Q: The site on this DUF4280 domain-containing protein mixes nonpolar side chains with polar groups, spread over strands and loops. How can a binder cover the greasy parts while replacing the hydrogen bonds that the polar parts make with water? I have an 84-residue minibinder to start from.

The target: MTGFIVHAGAQVLCSHAGLATPTALNPRVLVGGQKTVLISTPYVVAGCALPSPPENGPCMTAQWLAGSQRVTSKGQPLVVQSSLAICAPTGTPLFITATQTRVSAI

The starting binder: GPFYPRNPAALARLSRRARRTFRRARRRVRRAVRRAGLSDDEVRRYARVLNNSQYVFAEEAERVYRRRIRRFARELIRQARRAA

Predicted starting complex, target first:
Amino acid sequence: MTGFIVHAGAQVLCSHAGLATPTALNPRVLVGGQKTVLISTPYVVAGCALPSPPENGPCMTAQWLAGSQRVTSKGQPLVVQSSLAICAPTGTPLFITATQTRVSAI
Amino acid sequence: GPFYPRNPAALARLSRRARRTFRRARRRVRRAVRRAGLSDDEVRRYARVLNNSQYVFAEEAERVYRRRIRRFARELIRQARRAA
Repeated sequence: MTGFIVHAGAQVLCSHAGLATPTALNPRVLVGGQKTVLISTPYVVAGCALPSPPENGPCMTAQWLAGSQRVTSKGQPLVVQSSLAICAPTGTPLFITATQTRVSAI
Repeated sequence: GPFYPRNPAALARLSRRARRTFRRARRRVRRAVRRAGLSDDEVRRYARVLNNSQYVFAEEAERVYRRRIRRFARELIRQARRAA
């Protein structure tokens, strides 16, 4: 997985316009003066527009399935813009719509 | 640590049918991730994602819980196939 490293300032949305935020940050690696995010870090989603039953929403949480292959901290991959996360209960992906554009990882 | 409420009592109250649905879904996900050629770490990660997500569903009625588990497993399988 190649892409710009995701940091605390990144804009991350669910598939239904909810704002996803990390539950923790990685203080050991900074990019652009901001803490990064490890693949082990779940996100919380607020403001997802998909209704509850009979629909499958709203998106409430998200977890990473993949991250950077080569850049790790504390033995865990960093999240990059191409990383894949999936929300619960919806089963739909997150979108990393903005992050920094100076530091990439493979 | 977990970022959402974990309620062990909610999982303990699940019916035998609901628990069977979860175990079947987990088995299907693990098999599909492995069949896609993803690593053992990825098999464990996909399974962990399913396991952790059930807490979000566990306060729902049984029918809703079973539907959400099956749908979530299908999406995980779809993602594993795309990653292959």

A: All the structures and binding outcomes here are computed predictions, not measurements. The binder meets the target mainly through its third and fourth helices, helped by its N-terminal loop. Each trial mutates the running best, initially this design, and is compared with it.

Q: Does L76K make it a weaker binder?

A: Yes, it is predicted to be much weaker. Binder Leu76, in helix 4, rests against target Leu65 and Ile86, and with lysine no reliable complex emerges. A charge is probably costly between those nonpolar side chains.

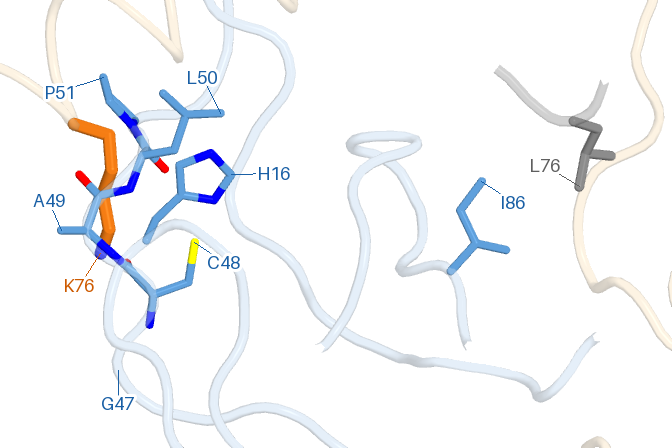
L76K is overlaid on the earlier pose near target Leu50, Pro51 and Ile86, with the old side chain gray, the new one orange and target residues blue. Throughout, dashed lines are the polar contacts of just the one model drawn; the description keeps to bonds found in a majority of the models.

Q: Does S53V improve recognition of the target?

A: No, predicted recognition worsens. Binder Ser53, in helix 3, hydrogen-bonds to target Gln63, and the valine variant's placement is uncertain. Valine has no hydroxyl, so losing that bond is a likely cause.

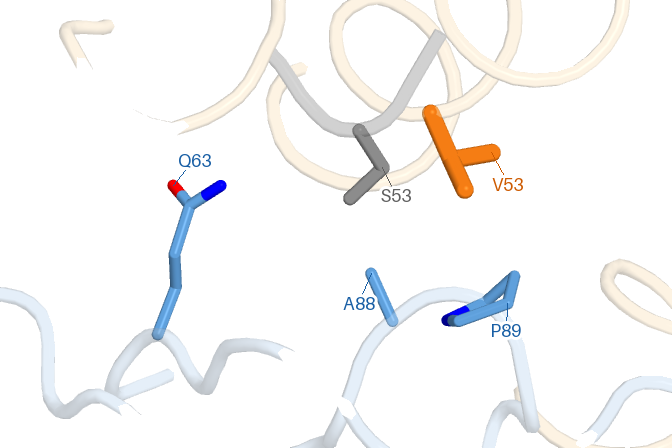
S53V is shown with target Gln63, Ala88 and Pro89.

Q: Is the binder improved by F57E?

A: It appears not; modelled binding falls sharply. Binder Phe57, in helix 3, lies against target Pro89, while the glutamate variant finds no convincing fit. A carboxylate is presumably a poor partner for proline's hydrocarbon ring.

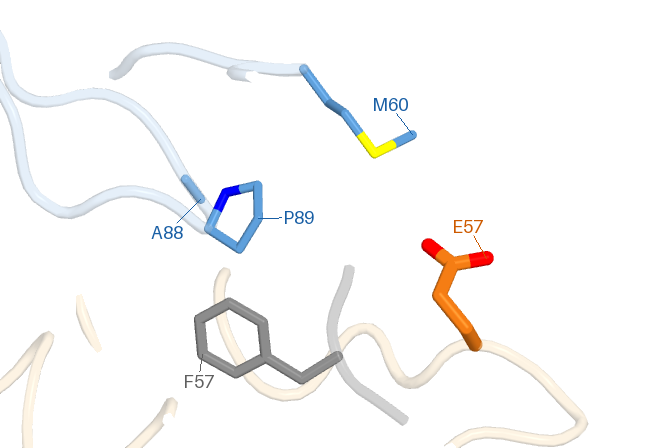
F57E is overlaid on the earlier pose beside target Met60, Ala88 and Pro89.

Q: Should I prioritize R45Q when choosing binders to make?

A: No, expected binding drops steeply. Binder Arg45, in helix 3, leans on target Ile39 and Leu65, and glutamine leaves the docking unresolved. The shorter side chain may cover that patch less well.

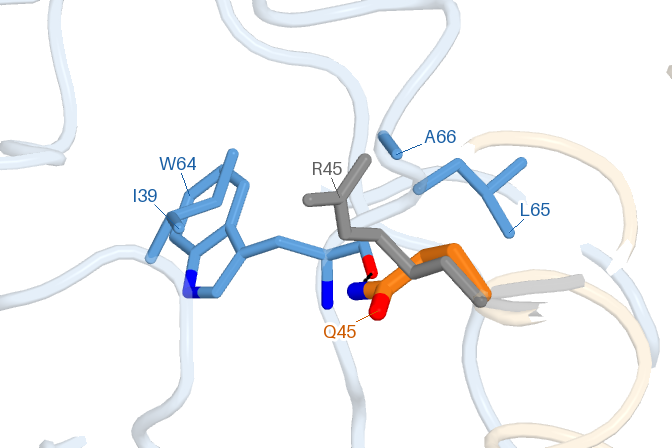
R45Q is shown with target Ile39, Trp64 and Leu65.

Q: Is it fair to say that S53R with R67M outperforms the running best?

A: No, it is predicted to underperform badly, with no dependable pose. Binder Ser53 bonds to target Gln63, whereas binder Arg67, in helix 4, only grazes target Pro53. That makes the bulky replacement for serine the likelier culprit, though the two effects cannot be separated.

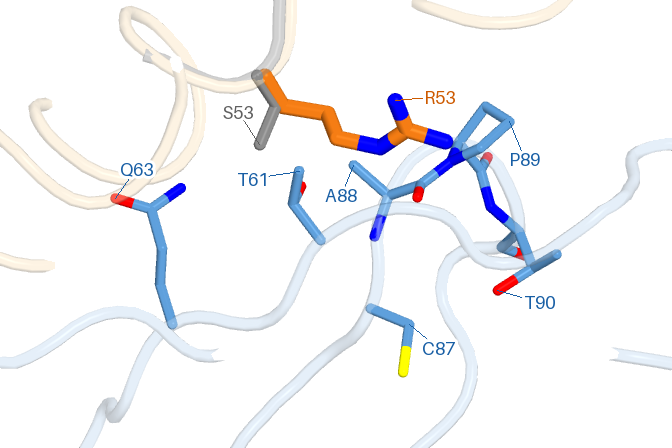
S53R is overlaid on the earlier pose near target Gln63, Ala88 and Pro89.

Q: Is R45K a gain, a loss or neutral?

A: A large predicted loss. Arginine's contacts with target Ile39 and Leu65 give way to an uncertain complex. Since lysine is also positive, charge alone seems insufficient here.

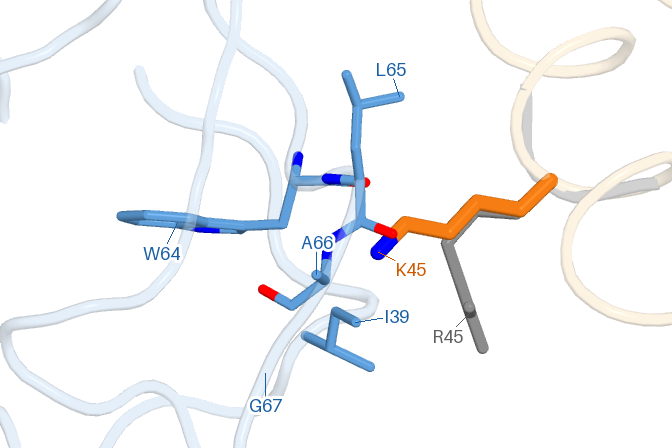
R45K is overlaid on the earlier pose beside target Ile39, Trp64 and Leu65.

Q: Does R45W weaken binding?

A: Yes, greatly, in the prediction. No credible pose remains, even though arginine's partners, target Ile39 and Leu65, are nonpolar. Hydrophobic bulk is apparently not enough either, and the rigid indole may fit poorly.

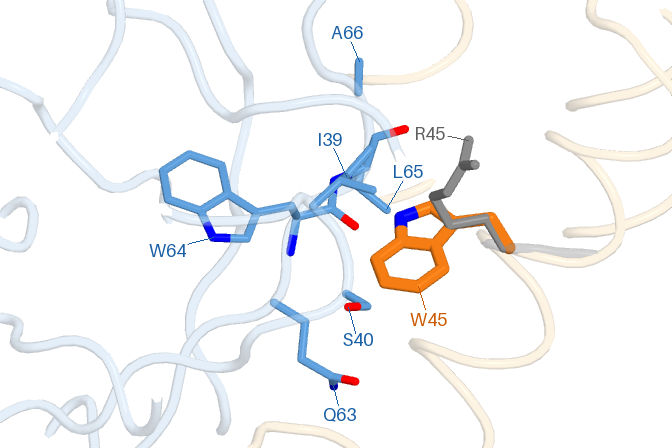
R45W is overlaid on the earlier pose near target Ile39, Gln63, Trp64 and Leu65.

Q: Do F3Y and L76G together improve recognition?

A: No, computed recognition is far worse, and the binder has no settled position. Its loop residue Phe3 originally touches target Thr23, Pro42 and Thr61, and its Leu76 covers target Leu65 and Ile86. Tyrosine adds only a hydroxyl, while glycine removes a side chain and can loosen a helix, so I suspect L76G, without proof.

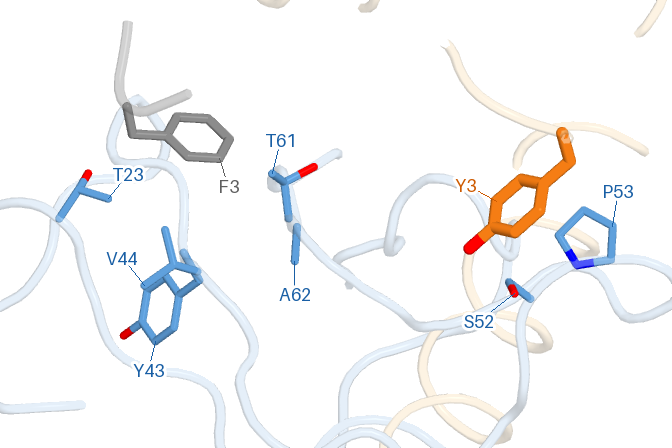
F3Y is overlaid on the earlier pose near target Thr23, Val44 and Thr61.

Q: Is the binder improved by S53M with R71M?

A: It appears not; predicted binding is much poorer. The mutations replace the serine bonded to target Gln63 and a helix 4 arginine lying against target Asn56, and no trustworthy pose results. Methionine may suit neither polar partner, but the blame cannot be divided.

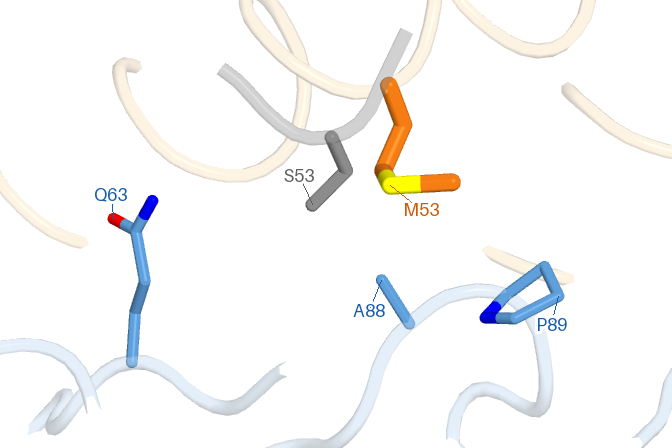
S53M is shown with target Gln63, Ala88 and Pro89.

Q: Should I prioritize E42L with R45H?

A: Yes, predicted binding rises, and this becomes the running best. Binder His45 gives up arginine's contact with target Ile39, keeps the one with Leu65, and hydrogen-bonds to the backbone of target Trp64. Also in helix 3, binder Leu42 brushes target Leu65, where glutamate had no steady partner, and binder Glu60 now meets target Pro53. The compact imidazole may position a hydrogen bond better than the other side chains tried at 45, but neither mutation is tested alone.

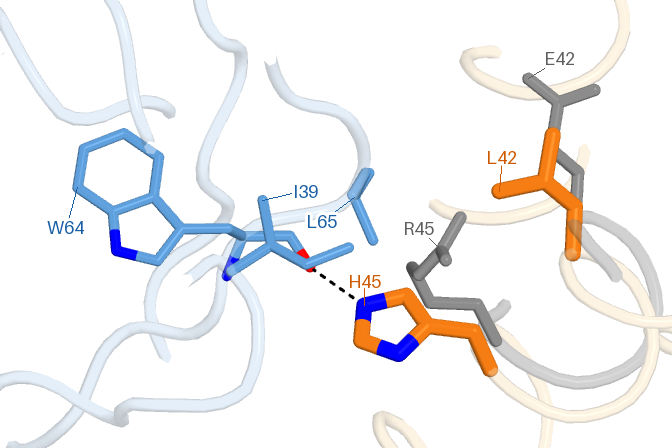
R45H and E42L are shown with target Ile39, Trp64 and Leu65.

Q: Does N52M outperform that new running best?

A: No, it is predicted to fall far short. Binder Asn52, in helix 3, hydrogen-bonds to target Gln63, and the methionine variant cannot be placed reliably. The glutamine seems to need its polar partner.

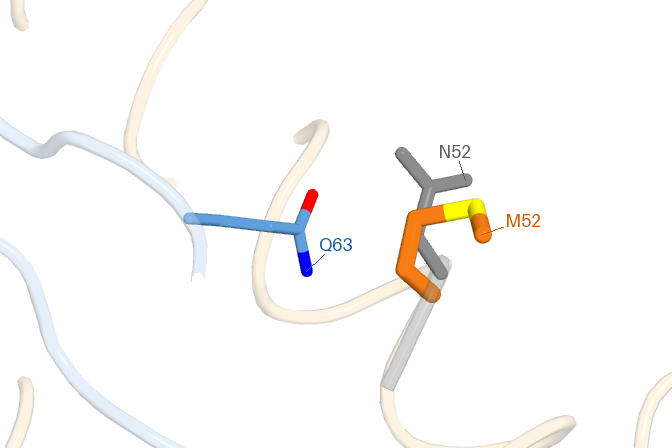
N52M is overlaid on the earlier pose beside target Gln63.

Q: How would you label N52L with R68M: gain, loss or neutral?

A: A large computed loss, with no clear bound arrangement. Besides the asparagine bonded to target Gln63, the binder loses Arg68 in helix 4, which touches target Pro53 and Pro89 and hydrogen-bonds to target Asn56 and the Gly57 backbone. Neither replacement can reproduce those bonds, so either could be responsible.

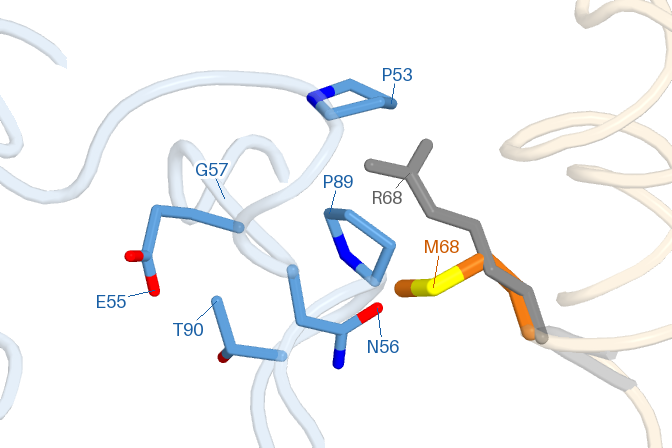
R68M is overlaid on the earlier pose near target Pro53, Asn56, Gly57 and Pro89.

Q: Do Y4F and R63D make it a weaker binder?

A: Yes, weaker in the model. Binder Tyr4 has no steady contact in the running best, while Phe4 reaches from the loop to target Pro42, Thr61 and Gln63. Binder position 63, in helix 4, has no lasting contact either way, and binder Glu60 loses target Pro53. The contacts do not clearly explain the decline.

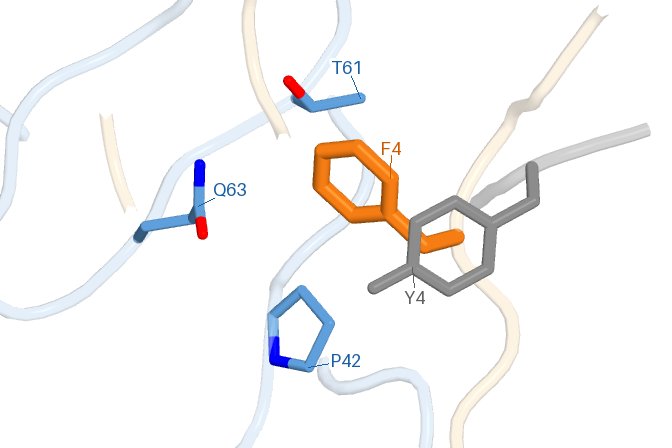
Y4F is shown with target Pro42, Thr61 and Gln63.

Q: Does F57M improve recognition?

A: Yes, predicted recognition improves, and the mutation is carried forward. Binder Phe57 touches target Ala88 and Pro89 at this stage, and methionine keeps only Pro89, so extra contact is not the reason. A flexible side chain may settle more comfortably there while staying nonpolar, unlike glutamate.

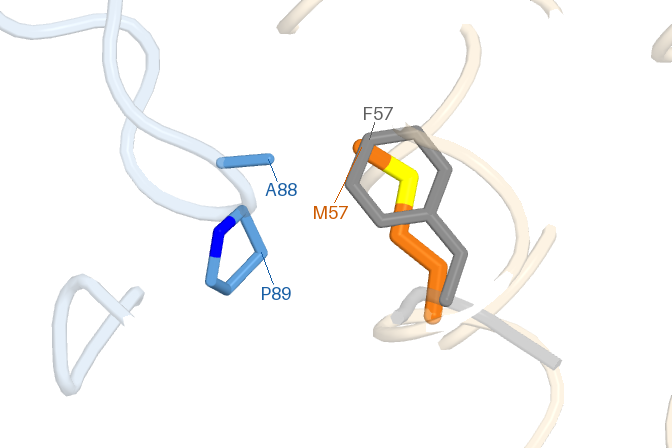
F57M is shown with target Ala88 and Pro89.

Q: Is the binder improved by F3P with V29I?

A: It appears not; modelled binding is about the same, and neither is kept. Proline touches target Thr23 and Pro42 just as phenylalanine does, and binder position 29, in helix 2, has no steady contact before or after. An aromatic ring seems dispensable at binder position 3.

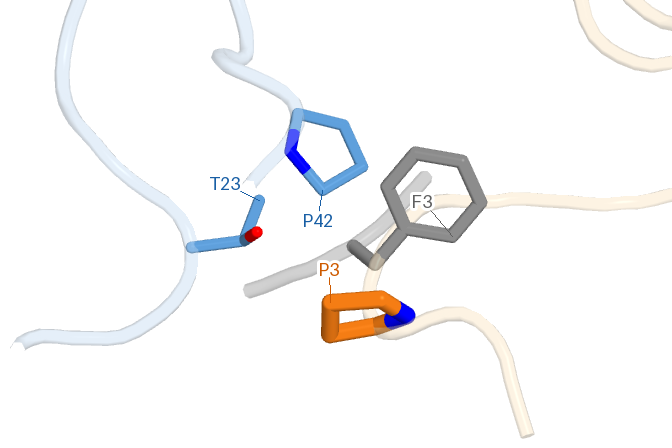
F3P is shown near target Thr23 and Pro42, with the old binder overlaid on the new pose.

Q: Should I prioritize Y4F with S53V?

A: No, expected binding falls a long way. Binder Phe4 meets target Pro42, Thr61 and Gln63, where tyrosine only skims Val44 and Thr61. Binder Val53 trades the bond to target Gln63 for contact with Ala88, which binder Val56 then loses. Given the earlier setback with S53V alone, added packing probably cannot replace that hydrogen bond, though Y4F may also contribute.

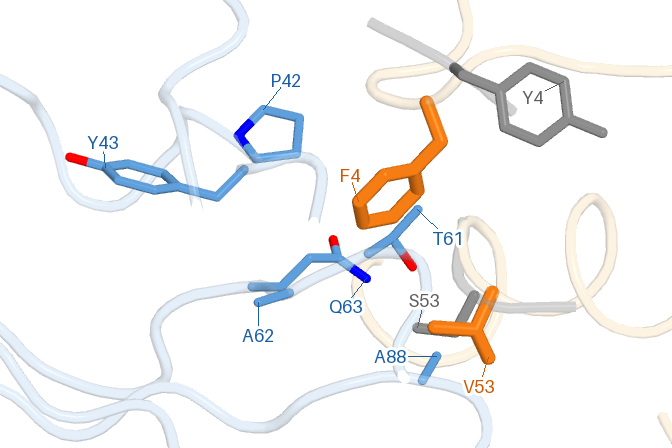
Y4F and S53V are shown near target Pro42, Thr61, Gln63 and Ala88, with the old binder overlaid on the new pose.

Q: Is it fair to say that F3D with D41W outperforms the running best?

A: Yes, it is predicted to bind better, and both are kept. In helix 3, binder Trp41 lies against target Ile39, where aspartate had no stable contact. Binder Asp3 exchanges phenylalanine's packing against target Thr23 and Pro42 for a light touch on Thr23 and Val44, and binder Pro2 settles onto that valine. Covering target Ile39 again is a plausible benefit, but the loop change may matter too.

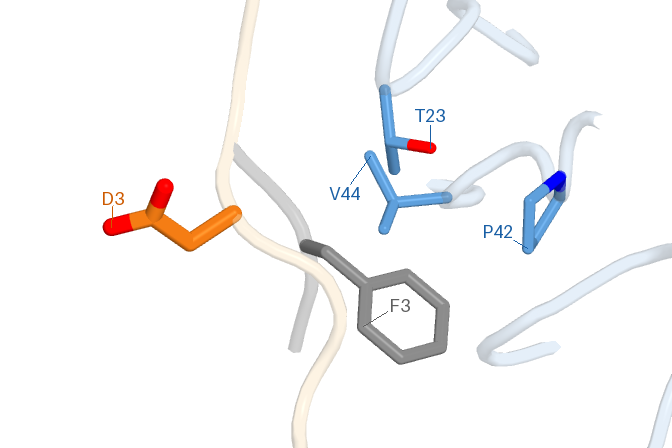
F3D is shown with target Thr23, Pro42 and Val44.

Q: Is P2L with M57E a gain, a loss or neutral?

A: A heavy predicted loss. Binder Pro2 sits against target Thr21 and Val44, and binder Met57 against target Pro89; with both replaced, the pose is undetermined. This echoes F57E and suggests that glutamate is unwelcome there, although the share due to P2L is unknown.

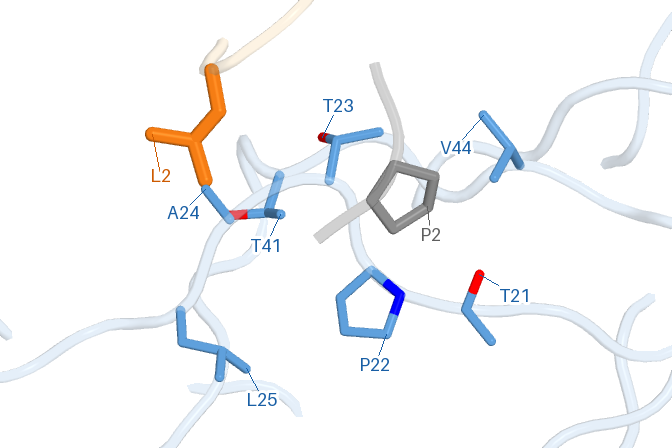
P2L is overlaid on the earlier pose near target Thr21, Thr23 and Val44.

Q: Does L42Y weaken binding?

A: No, computed binding is essentially unchanged, so leucine stays. Tyrosine swaps a glancing contact with target Leu65 for packing against Ile39, and binder Glu60 picks up target Pro53. These additions bring no evident benefit, perhaps because binder Trp41 already covers that isoleucine.

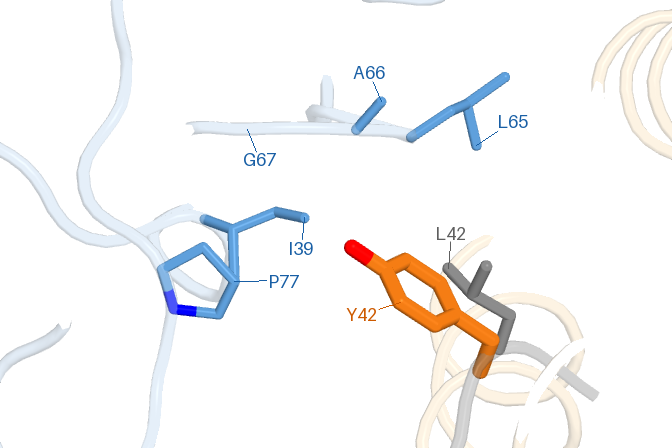
L42Y is shown with target Ile39, Leu65 and Ala66.

Q: Which design is best overall?

A: The one carrying F3D, D41W, E42L, R45H and F57M. It is predicted to bind far better than the start, with a confidently modelled interface.

Its sequence: GPDYPRNPAALARLSRRARRTFRRARRRVRRAVRRAGLSDWLVRHYARVLNNSQYVMAEEAERVYRRRIRRFARELIRQARRAA

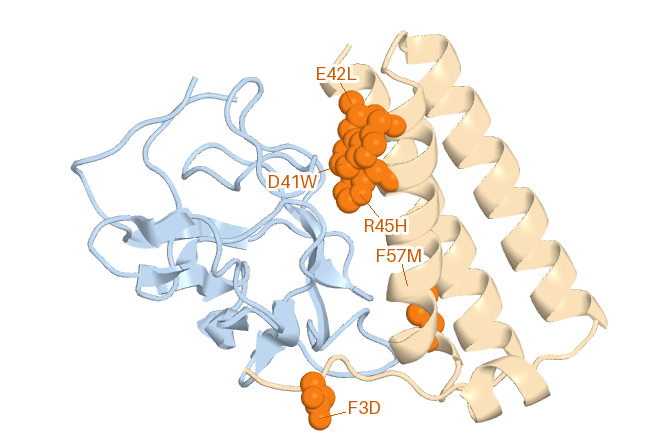
The whole final complex shows the target in pale blue and the binder in pale orange, with side chains that differ from the start as orange spheres.

Q: So what does this target want from a binder?

A: The predictions favor specific hydrogen bonds set among nonpolar contacts. In binder helix 3, they favor small polar Asn52 and Ser53, which join the Val49 backbone in bonding to target Gln63, and His45, tested alongside Leu42, for the target's Trp64 backbone. In helix 4, binder Arg68 and Arg71 supply donors for the target's Gly57 backbone and Asn56.

Around those bonds, the favored packing puts binder Leu76 on target Leu65 and Ile86, and flexible, nonpolar Met57 on target Pro89. The best model also has binder Trp41 on target Ile39 and binder Pro2 on target Val44. Binder Tyr46, Val56 and Phe72 add nonpolar cover, though no trial tests them, while binder positions 3 and 42 tolerate variety.

The predictions argue against lysine at binder position 76, glutamate at 57, nonpolar or bulky replacements at 52 and 53, and glutamine, lysine or tryptophan at 45. They do not reliably reward extra contact, least of all when it costs a hydrogen bond to target Gln63.